# A nanobody against a Nocardia DUF2945 protein

The starting design is a nanobody that sits against several strands and a neighboring loop of its target, a DUF2945 domain-containing protein from Nocardia.

Target sequence: MFDKLAVGDSVAWWADSHGRGVEAHDPKAVLRSGRVVSVHHHPTEPNRVVACLVECRAPAAGVYIATIRPDQGHQPTVLTRADDH

Starting nanobody: QVQLQESGGGLVQPGGSLRLSCAASGLTSSVYLMSWYRQAPGKERELVATTFSRSDSTQYADSVKGRFTISRDNAKNTVSLQMNSLKPEDTAVYYCNLYSFRDGEQDKYWGQGTQVTVSS

Folding the sequences together gives this model.
Amino acid sequence: MFDKLAVGDSVAWWADSHGRGVEAHDPKAVLRSGRVVSVHHHPTEPNRVVACLVECRAPAAGVYIATIRPDQGHQPTVLTRADDH
Amino acid sequence: QVQLQESGGGLVQPGGSLRLSCAASGLTSSVYLMSWYRQAPGKERELVATTFSRSDSTQYADSVKGRFTISRDNAKNTVSLQMNSLKPEDTAVYYCNLYSFRDGEQDKYWGQGTQVTVSS
């Protein structure tokens, strides 16, 4: 899942108010979404993604950066791929 | 703006079936997530099923897996919920929910709800 993310992809994920990843059916779940702006790999395992930075937009906050991480339980779904002609 | 119209609720005996439908109008994006939520009296609203417009992946609450099936018709921007083997604990108002995604923004919409009552 994370290893298929690319810069420019639009993604969505479910998180609680503390930013931890949760299942969609969790009562605390809030749907977050944005565009991947960087993908970070494990320093000694180059195919293993450890984090992605996602540019998000909110009405009150404007544009901000969220970090999604497998070790925080985030399970991003790709909404659209960066490959756009 | 986006409007959601639910239909198909009603009264049914335990073990019976119902099919809910939700039509979305006013969509300006082909990228959206449609869900069914339900709320029983005195309980918090809970997710029942969700589907994404651009893939076949679906998610279900554990309490409905194997009994409920969500499906969609992207040409009509419609989602349906086939509810089989209904139980009294499925009694609730069922709400259609839609997240629309465009230009890095998401917008959330709710329907007005349709009552499902499962009773002898």

Residues are numbered sequentially along each chain, without an antibody numbering scheme. Every structure here, and every gain, loss or lack of effect, is computed rather than measured.

The binder's V31, in CDR1, rests on target L79, and F52, in CDR2, covers target T77 and L79. Framework residue L47 meets the target loop at A24 and H25. In CDR3, Y99 lies against target L31, F101 spans target L31, S33 and L79, and E105 leans on target R57. Binder Q106 hydrogen-bonds to target S33 and to the backbone of target L31.

Each variant is made from the best design so far, called the parent sequence, and is compared with it.

## CDR1 and CDR3 on the target strands

V31P/Y99N is predicted to be tolerated, with no real change, so the parent sequence stays. Proline takes over valine's contact with target L79, and asparagine still reaches target L31. The backbone of binder Y60 gains a hydrogen bond to target H25, and binder Q106 settles against target L31, without net benefit.

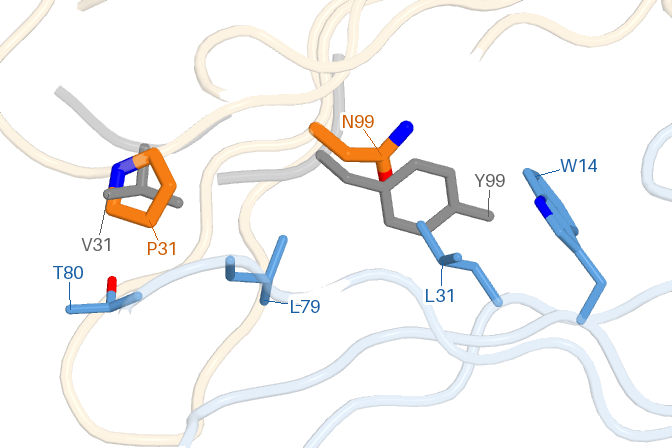
V31P/Y99N near target W14, L31, L79 and T80, with old side chains in gray, new ones in orange and target residues in blue. The close-ups each come from a single predicted structure, whose polar contacts are dashed; only those that persist from model to model count as bonds in the text.

D103G is neutral by the score and is not kept. The aspartate only grazes target R57, so glycine has little contact to give up. Binder Q106 also loses its hydrogen bond to target S33, at no apparent overall cost.

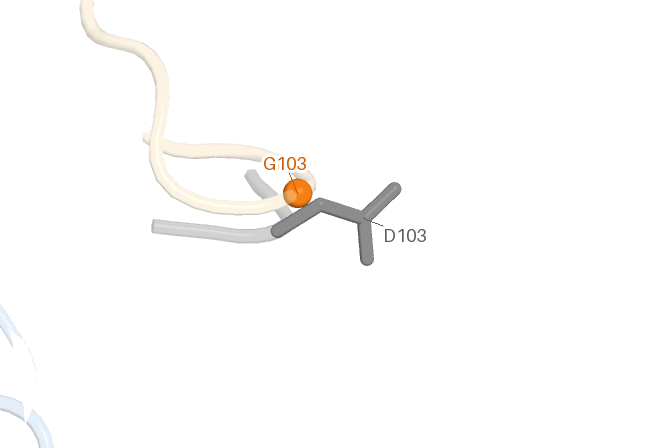
The D103G substitution, with no target residue near enough to draw.

D103I/E105I is disfavored by the calculation. Neither isoleucine holds a contact with the target, whereas E105 lies against target R57 in the parent sequence. Since D103 can be removed harmlessly, the loss of glutamate beside the positive arginine is a plausible cause, although E105I is not tested alone.

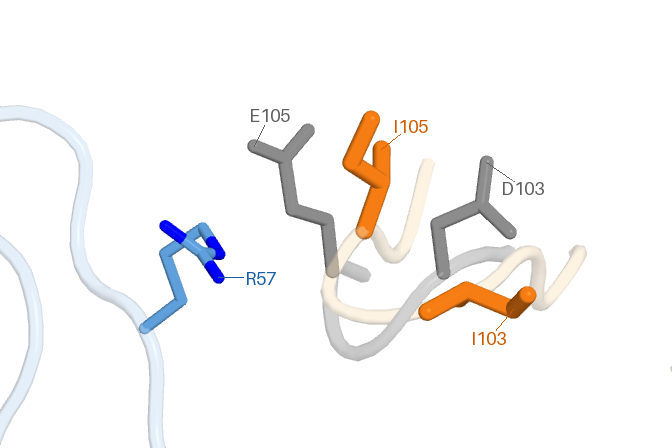
D103I/E105I beside target R57.

Y99N alone is predicted to be tolerated but brings no gain, and tyrosine stays. Both side chains touch target L31, which suggests that this contact does not need an aromatic ring.

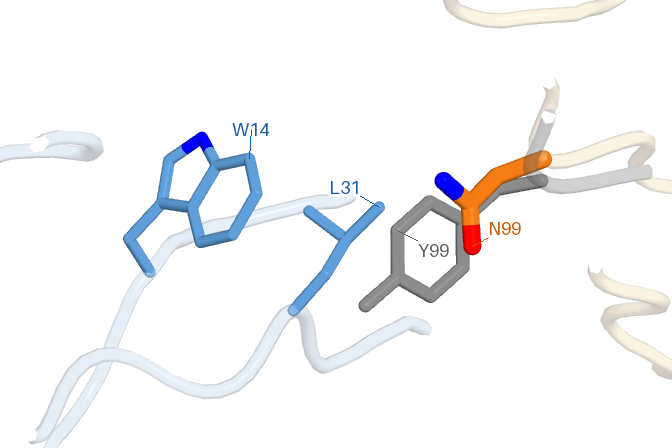
Y99N with target W14 and L31.

L33V is predicted to be advantageous and enters the parent sequence. The binder's leucine has no stable partner, but the shorter, beta-branched valine fits against target L31. Elsewhere, binder L47 gains contact with target W14 and binder Q59 hydrogen-bonds to that tryptophan, while binder F101 leaves target L31. The smaller side chain may let the two surfaces settle together more comfortably.

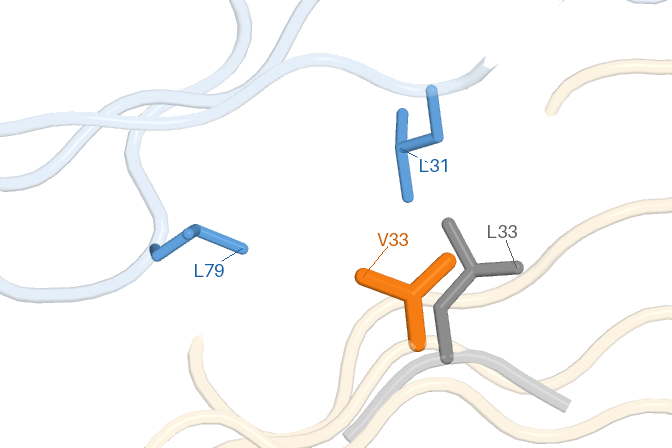
L33V with target L31 and L79.

V31A/Y99F/F101N is predicted to be severely damaging. In the parent sequence, V31 covers target L79 and T80, Y99 meets target L31, and F101 lies over target S33 and L79. The variant cannot be placed reliably on the target, so its contacts are unknown. Shrinking valine and replacing a ring with an amide both withdraw nonpolar surface around target L79, which may explain the loss.

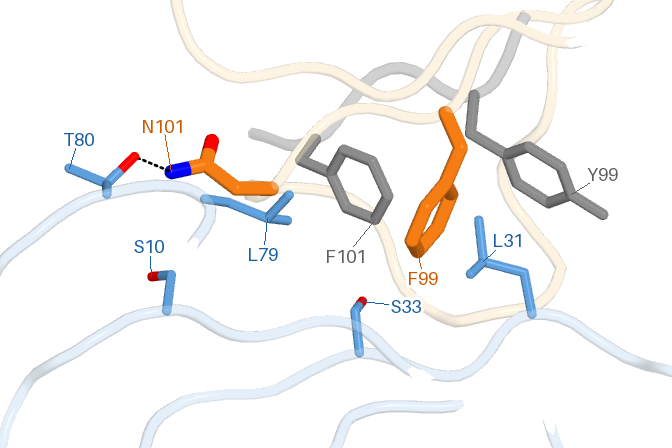
Y99F and F101N with target S10, L31, S33, L79 and T80.

Q59Y/G104D/Q106F is strongly disfavored by the calculation, and no dependable binding mode emerges. It replaces the glutamine that bonds to target W14 and the one that bonds to target S33 and the L31 backbone. It also puts a charge where glycine skims target R57. Phenylalanine cannot reproduce an amide's hydrogen bonds, but any of these substitutions could contribute.

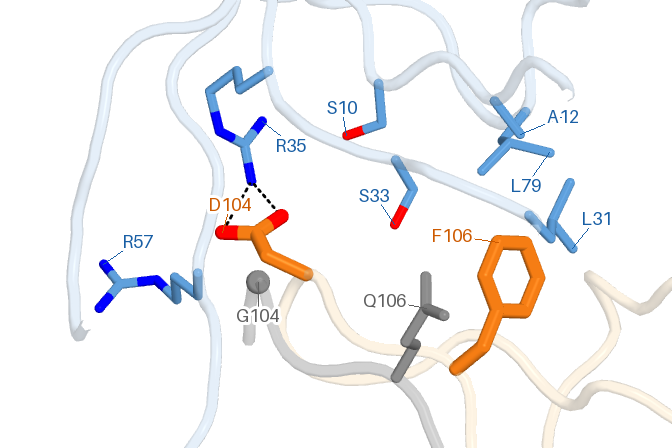
G104D and Q106F among target residues including L31, S33, R35 and R57.

## CDR2 and the edge of CDR3

T50Q/F52N/G104K is far inferior by the score. Binder T50 and G104 have only glancing contacts in the parent sequence, with target W14 and R57 respectively, whereas F52 lies across target T77 and L79. Losing that broad ring is a reasonable suspect, but the variant's position is too uncertain to confirm it.

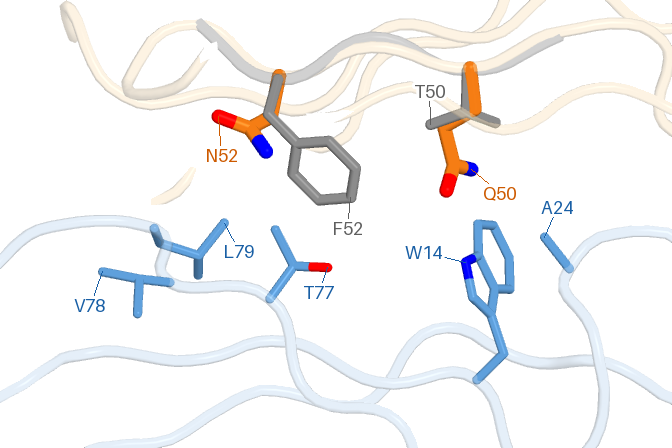
T50Q and F52N, laid onto the parent sequence's pose, with target W14, A24, T77, V78 and L79.

S55Q/F101Y/E105A is predicted to be highly damaging and yields no trustworthy complex. It enlarges a serine at the fringe of target T77 and V78, adds a hydroxyl to the ring over target S33 and L79, and removes the glutamate beside target R57. These effects cannot be separated.

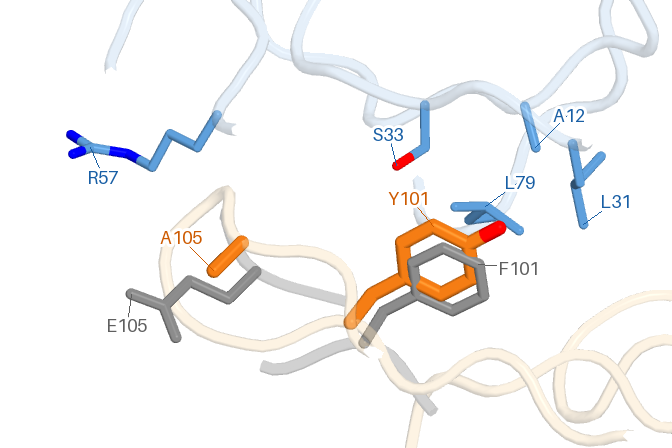
F101Y and E105A with target A12, L31, S33, R57 and L79.

F52L/R54H is heavily disfavored, again with no reliable placement. In the parent sequence, binder R54 rests on target T80 and forms a salt bridge with target D84. Histidine is shorter and mostly uncharged, so it is unlikely to keep that pairing. Leucine, although hydrophobic, lacks the flat face that F52 offers target T77 and L79.

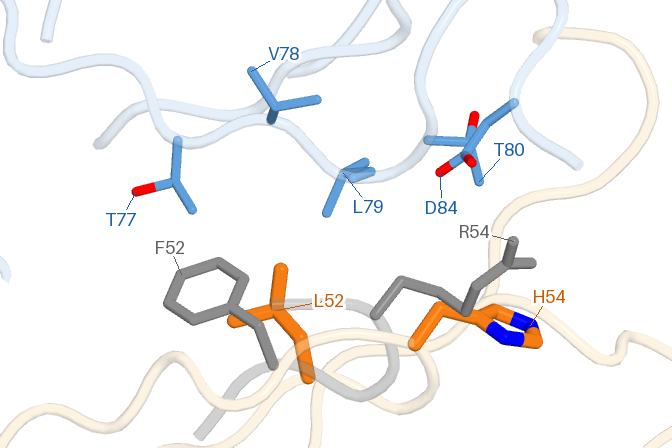
F52L/R54H with target T77, V78, L79, T80 and D84.

R54S/S55G/G104K is much inferior by the score. Binder S54 merely brushes target V78, the bridge to target D84 is gone, and G55 has no lasting contact. Binder K104 pairs with target E55 but also approaches the like charge of target R35. New contacts join binder F52 to target A12 and binder S57 to target T77. Meanwhile binder L47 and Q59 both leave target W14, with Q59 bonding to the target A24 backbone instead. The gains apparently fail to repay the losses.

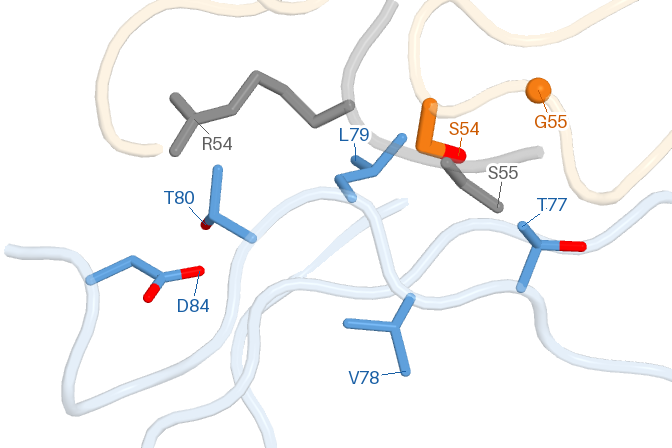
R54S and S55G with target T77, V78, L79, T80 and D84.

The calculation disfavors G104E. Where glycine scarcely reaches the target, glutamate hydrogen-bonds to target S10 and the R35 backbone and lies against R35. However, binder Q59 again trades target W14 for the A24 backbone. A side chain at 104 may shift the binder enough to disturb another part of the interface.

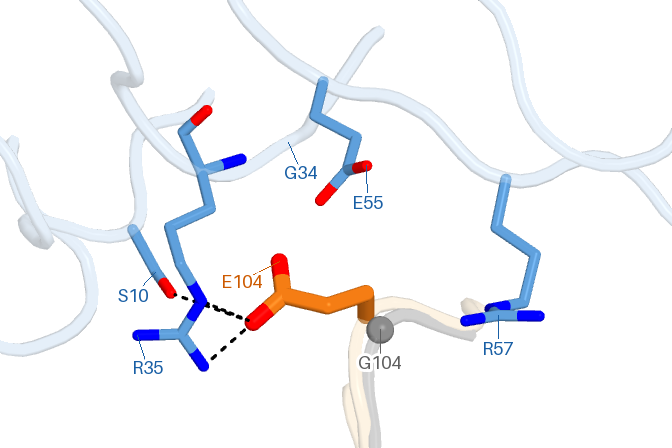
G104E with target S10, G34, R35, E55 and R57.

S55K is predicted to be very damaging. Serine lightly touches target T77 and V78, lysine finds no steady partner, and binder L47 and Q59 lose their hold on target W14. The small local contact does not explain so large an effect, but the long, charged side chain may alter how the binder sits.

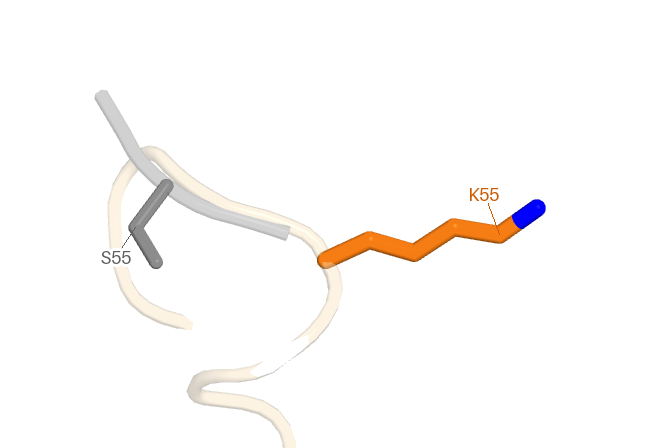
S55K, with the old binder laid onto the new pose and no target residue near enough to draw.

## Around target W14 and the adjoining surface

F52Y/Q59N/Y99N is favored by the calculation, and all three substitutions join V33 in the parent sequence. Y52 keeps a ring against target T77, gives up target L79 and hydrogen-bonds to target W14. The shorter N59 stays on target A24 but no longer bonds to W14, while N99 still meets target L31. The bond to W14 thus passes from binder position 59 to 52. Because Y99N alone was neutral, the CDR2 pair is the likelier source of the gain.

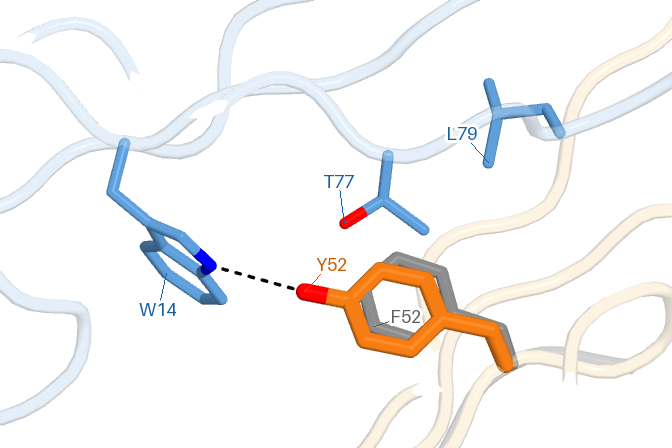
F52Y with target W14, T77 and L79.

Q106I is far inferior by the score. Glutamine hydrogen-bonds to target S33 and the L31 backbone, whereas the nonpolar isoleucine hardly reaches either residue. The S33 bond was lost without penalty in the D103G variant, so the backbone bond, or the loss of both together, probably matters more.

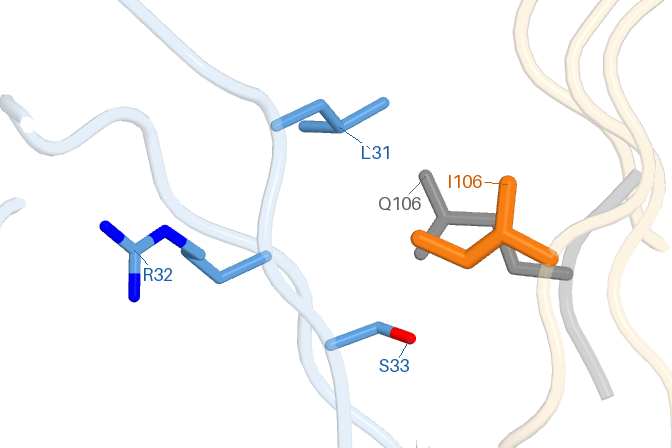
Q106I with target L31, R32 and S33.

R54I is predicted to be severely damaging, leaving the binder without a credible docked position. Isoleucine has neither the reach nor the charge with which arginine lies along target T80 and pairs with target D84. This single substitution supports the inference that the salt bridge matters, in agreement with the histidine and serine variants.

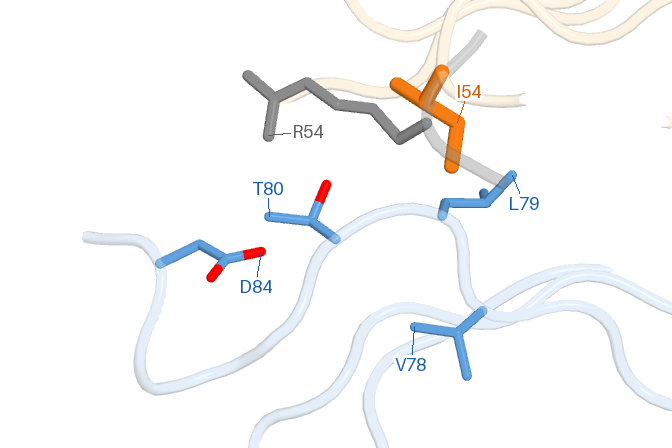
R54I with target V78, L79, T80 and D84.

V31T/V33L/N59Q is strongly disfavored, and its contacts cannot be assigned with confidence. Threonine brings a hydroxyl to valine's site on target L79 and T80, while the other substitutions lengthen the side chains facing target L31 and A24. Binder L33 and Q59 both occur in the starting design, so the failure to dock may reflect T31 or a poor match with the newer residues.

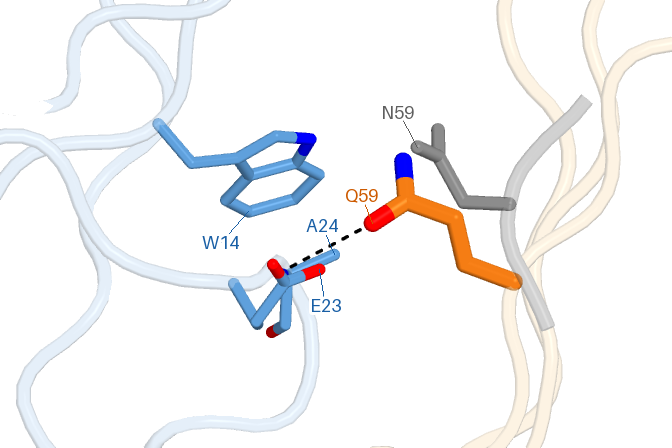
N59Q with target W14, E23 and A24.

## CDR2 along target T77

S57N/K108E is superior by the score, and both substitutions are carried forward. Binder S57 only just reaches target T77, whereas the longer asparagine rests against it and forms a hydrogen bond. Neither lysine nor glutamate at binder position 108 makes a persistent contact. N57 is therefore the more evident explanation, although a longer-range effect of the charge reversal cannot be excluded.

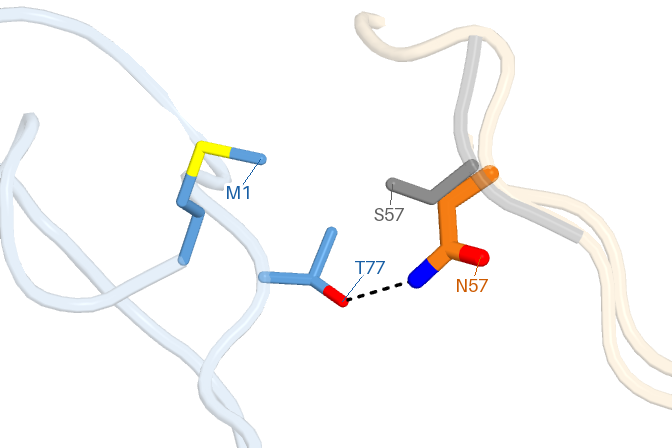
S57N with target M1 and T77.

Y52F is predicted to be damaging, so tyrosine stays. Phenylalanine keeps target T77 and regains target L79 but cannot hydrogen-bond to target W14, and binder L47 also loses contact with that tryptophan. Since only a hydroxyl is removed, the result suggests that its bond is worth more here than the contact with L79.

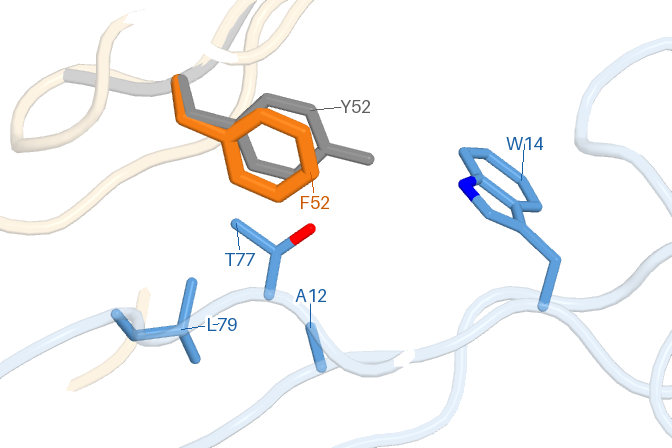
Y52F with target A12, W14, T77 and L79.

## The whole interface

The best design carries L33V/F52Y/S57N/Q59N/Y99N/K108E. It is far superior to the starting design by the score, and its interface is predicted with confidence.

Final nanobody: QVQLQESGGGLVQPGGSLRLSCAASGLTSSVYVMSWYRQAPGKERELVATTYSRSDNTNYADSVKGRFTISRDNAKNTVSLQMNSLKPEDTAVYYCNLNSFRDGEQDEYWGQGTQVTVSS

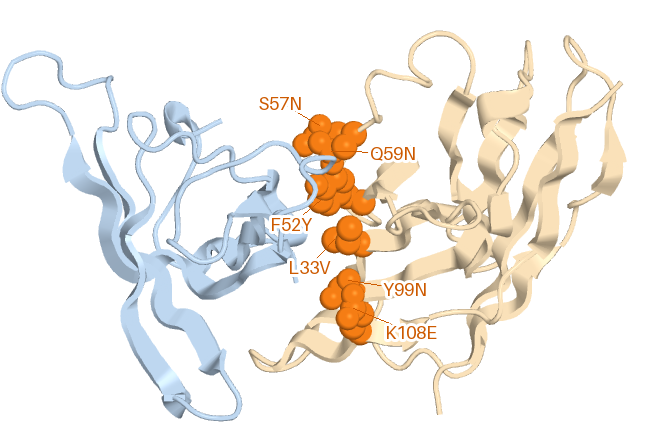
The final complex, with the target in pale blue, the binder in pale orange and side chains that differ from the start as orange spheres.

The predictions favor a binder that covers target L31 and L79 with nonpolar side chains: compact valines at 31 and 33 and phenylalanine at 101, although the evidence for 31 and 101 comes from combined substitutions. Binder L47 covers target W14 and the A24–H25 loop, where N59 and the Y60 backbone also make contact.

Around this patch, they favor specific polar partners: tyrosine at 52 for target W14, arginine at 54 for target D84, and glutamine at 106 for target S33 and the L31 backbone. Asparagine at 57 for target T77 and glutamate at 105 beside target R57 probably help as well. Binder position 99 accepts tyrosine or asparagine, and 103 accepts glycine.

The predictions argue against isoleucine in place of binder R54 or Q106, against removing the hydroxyl of Y52, and against long, charged side chains at 55 and 104. In these variants, new contacts at the edge of the site do not pay when they come with a looser hold on target W14.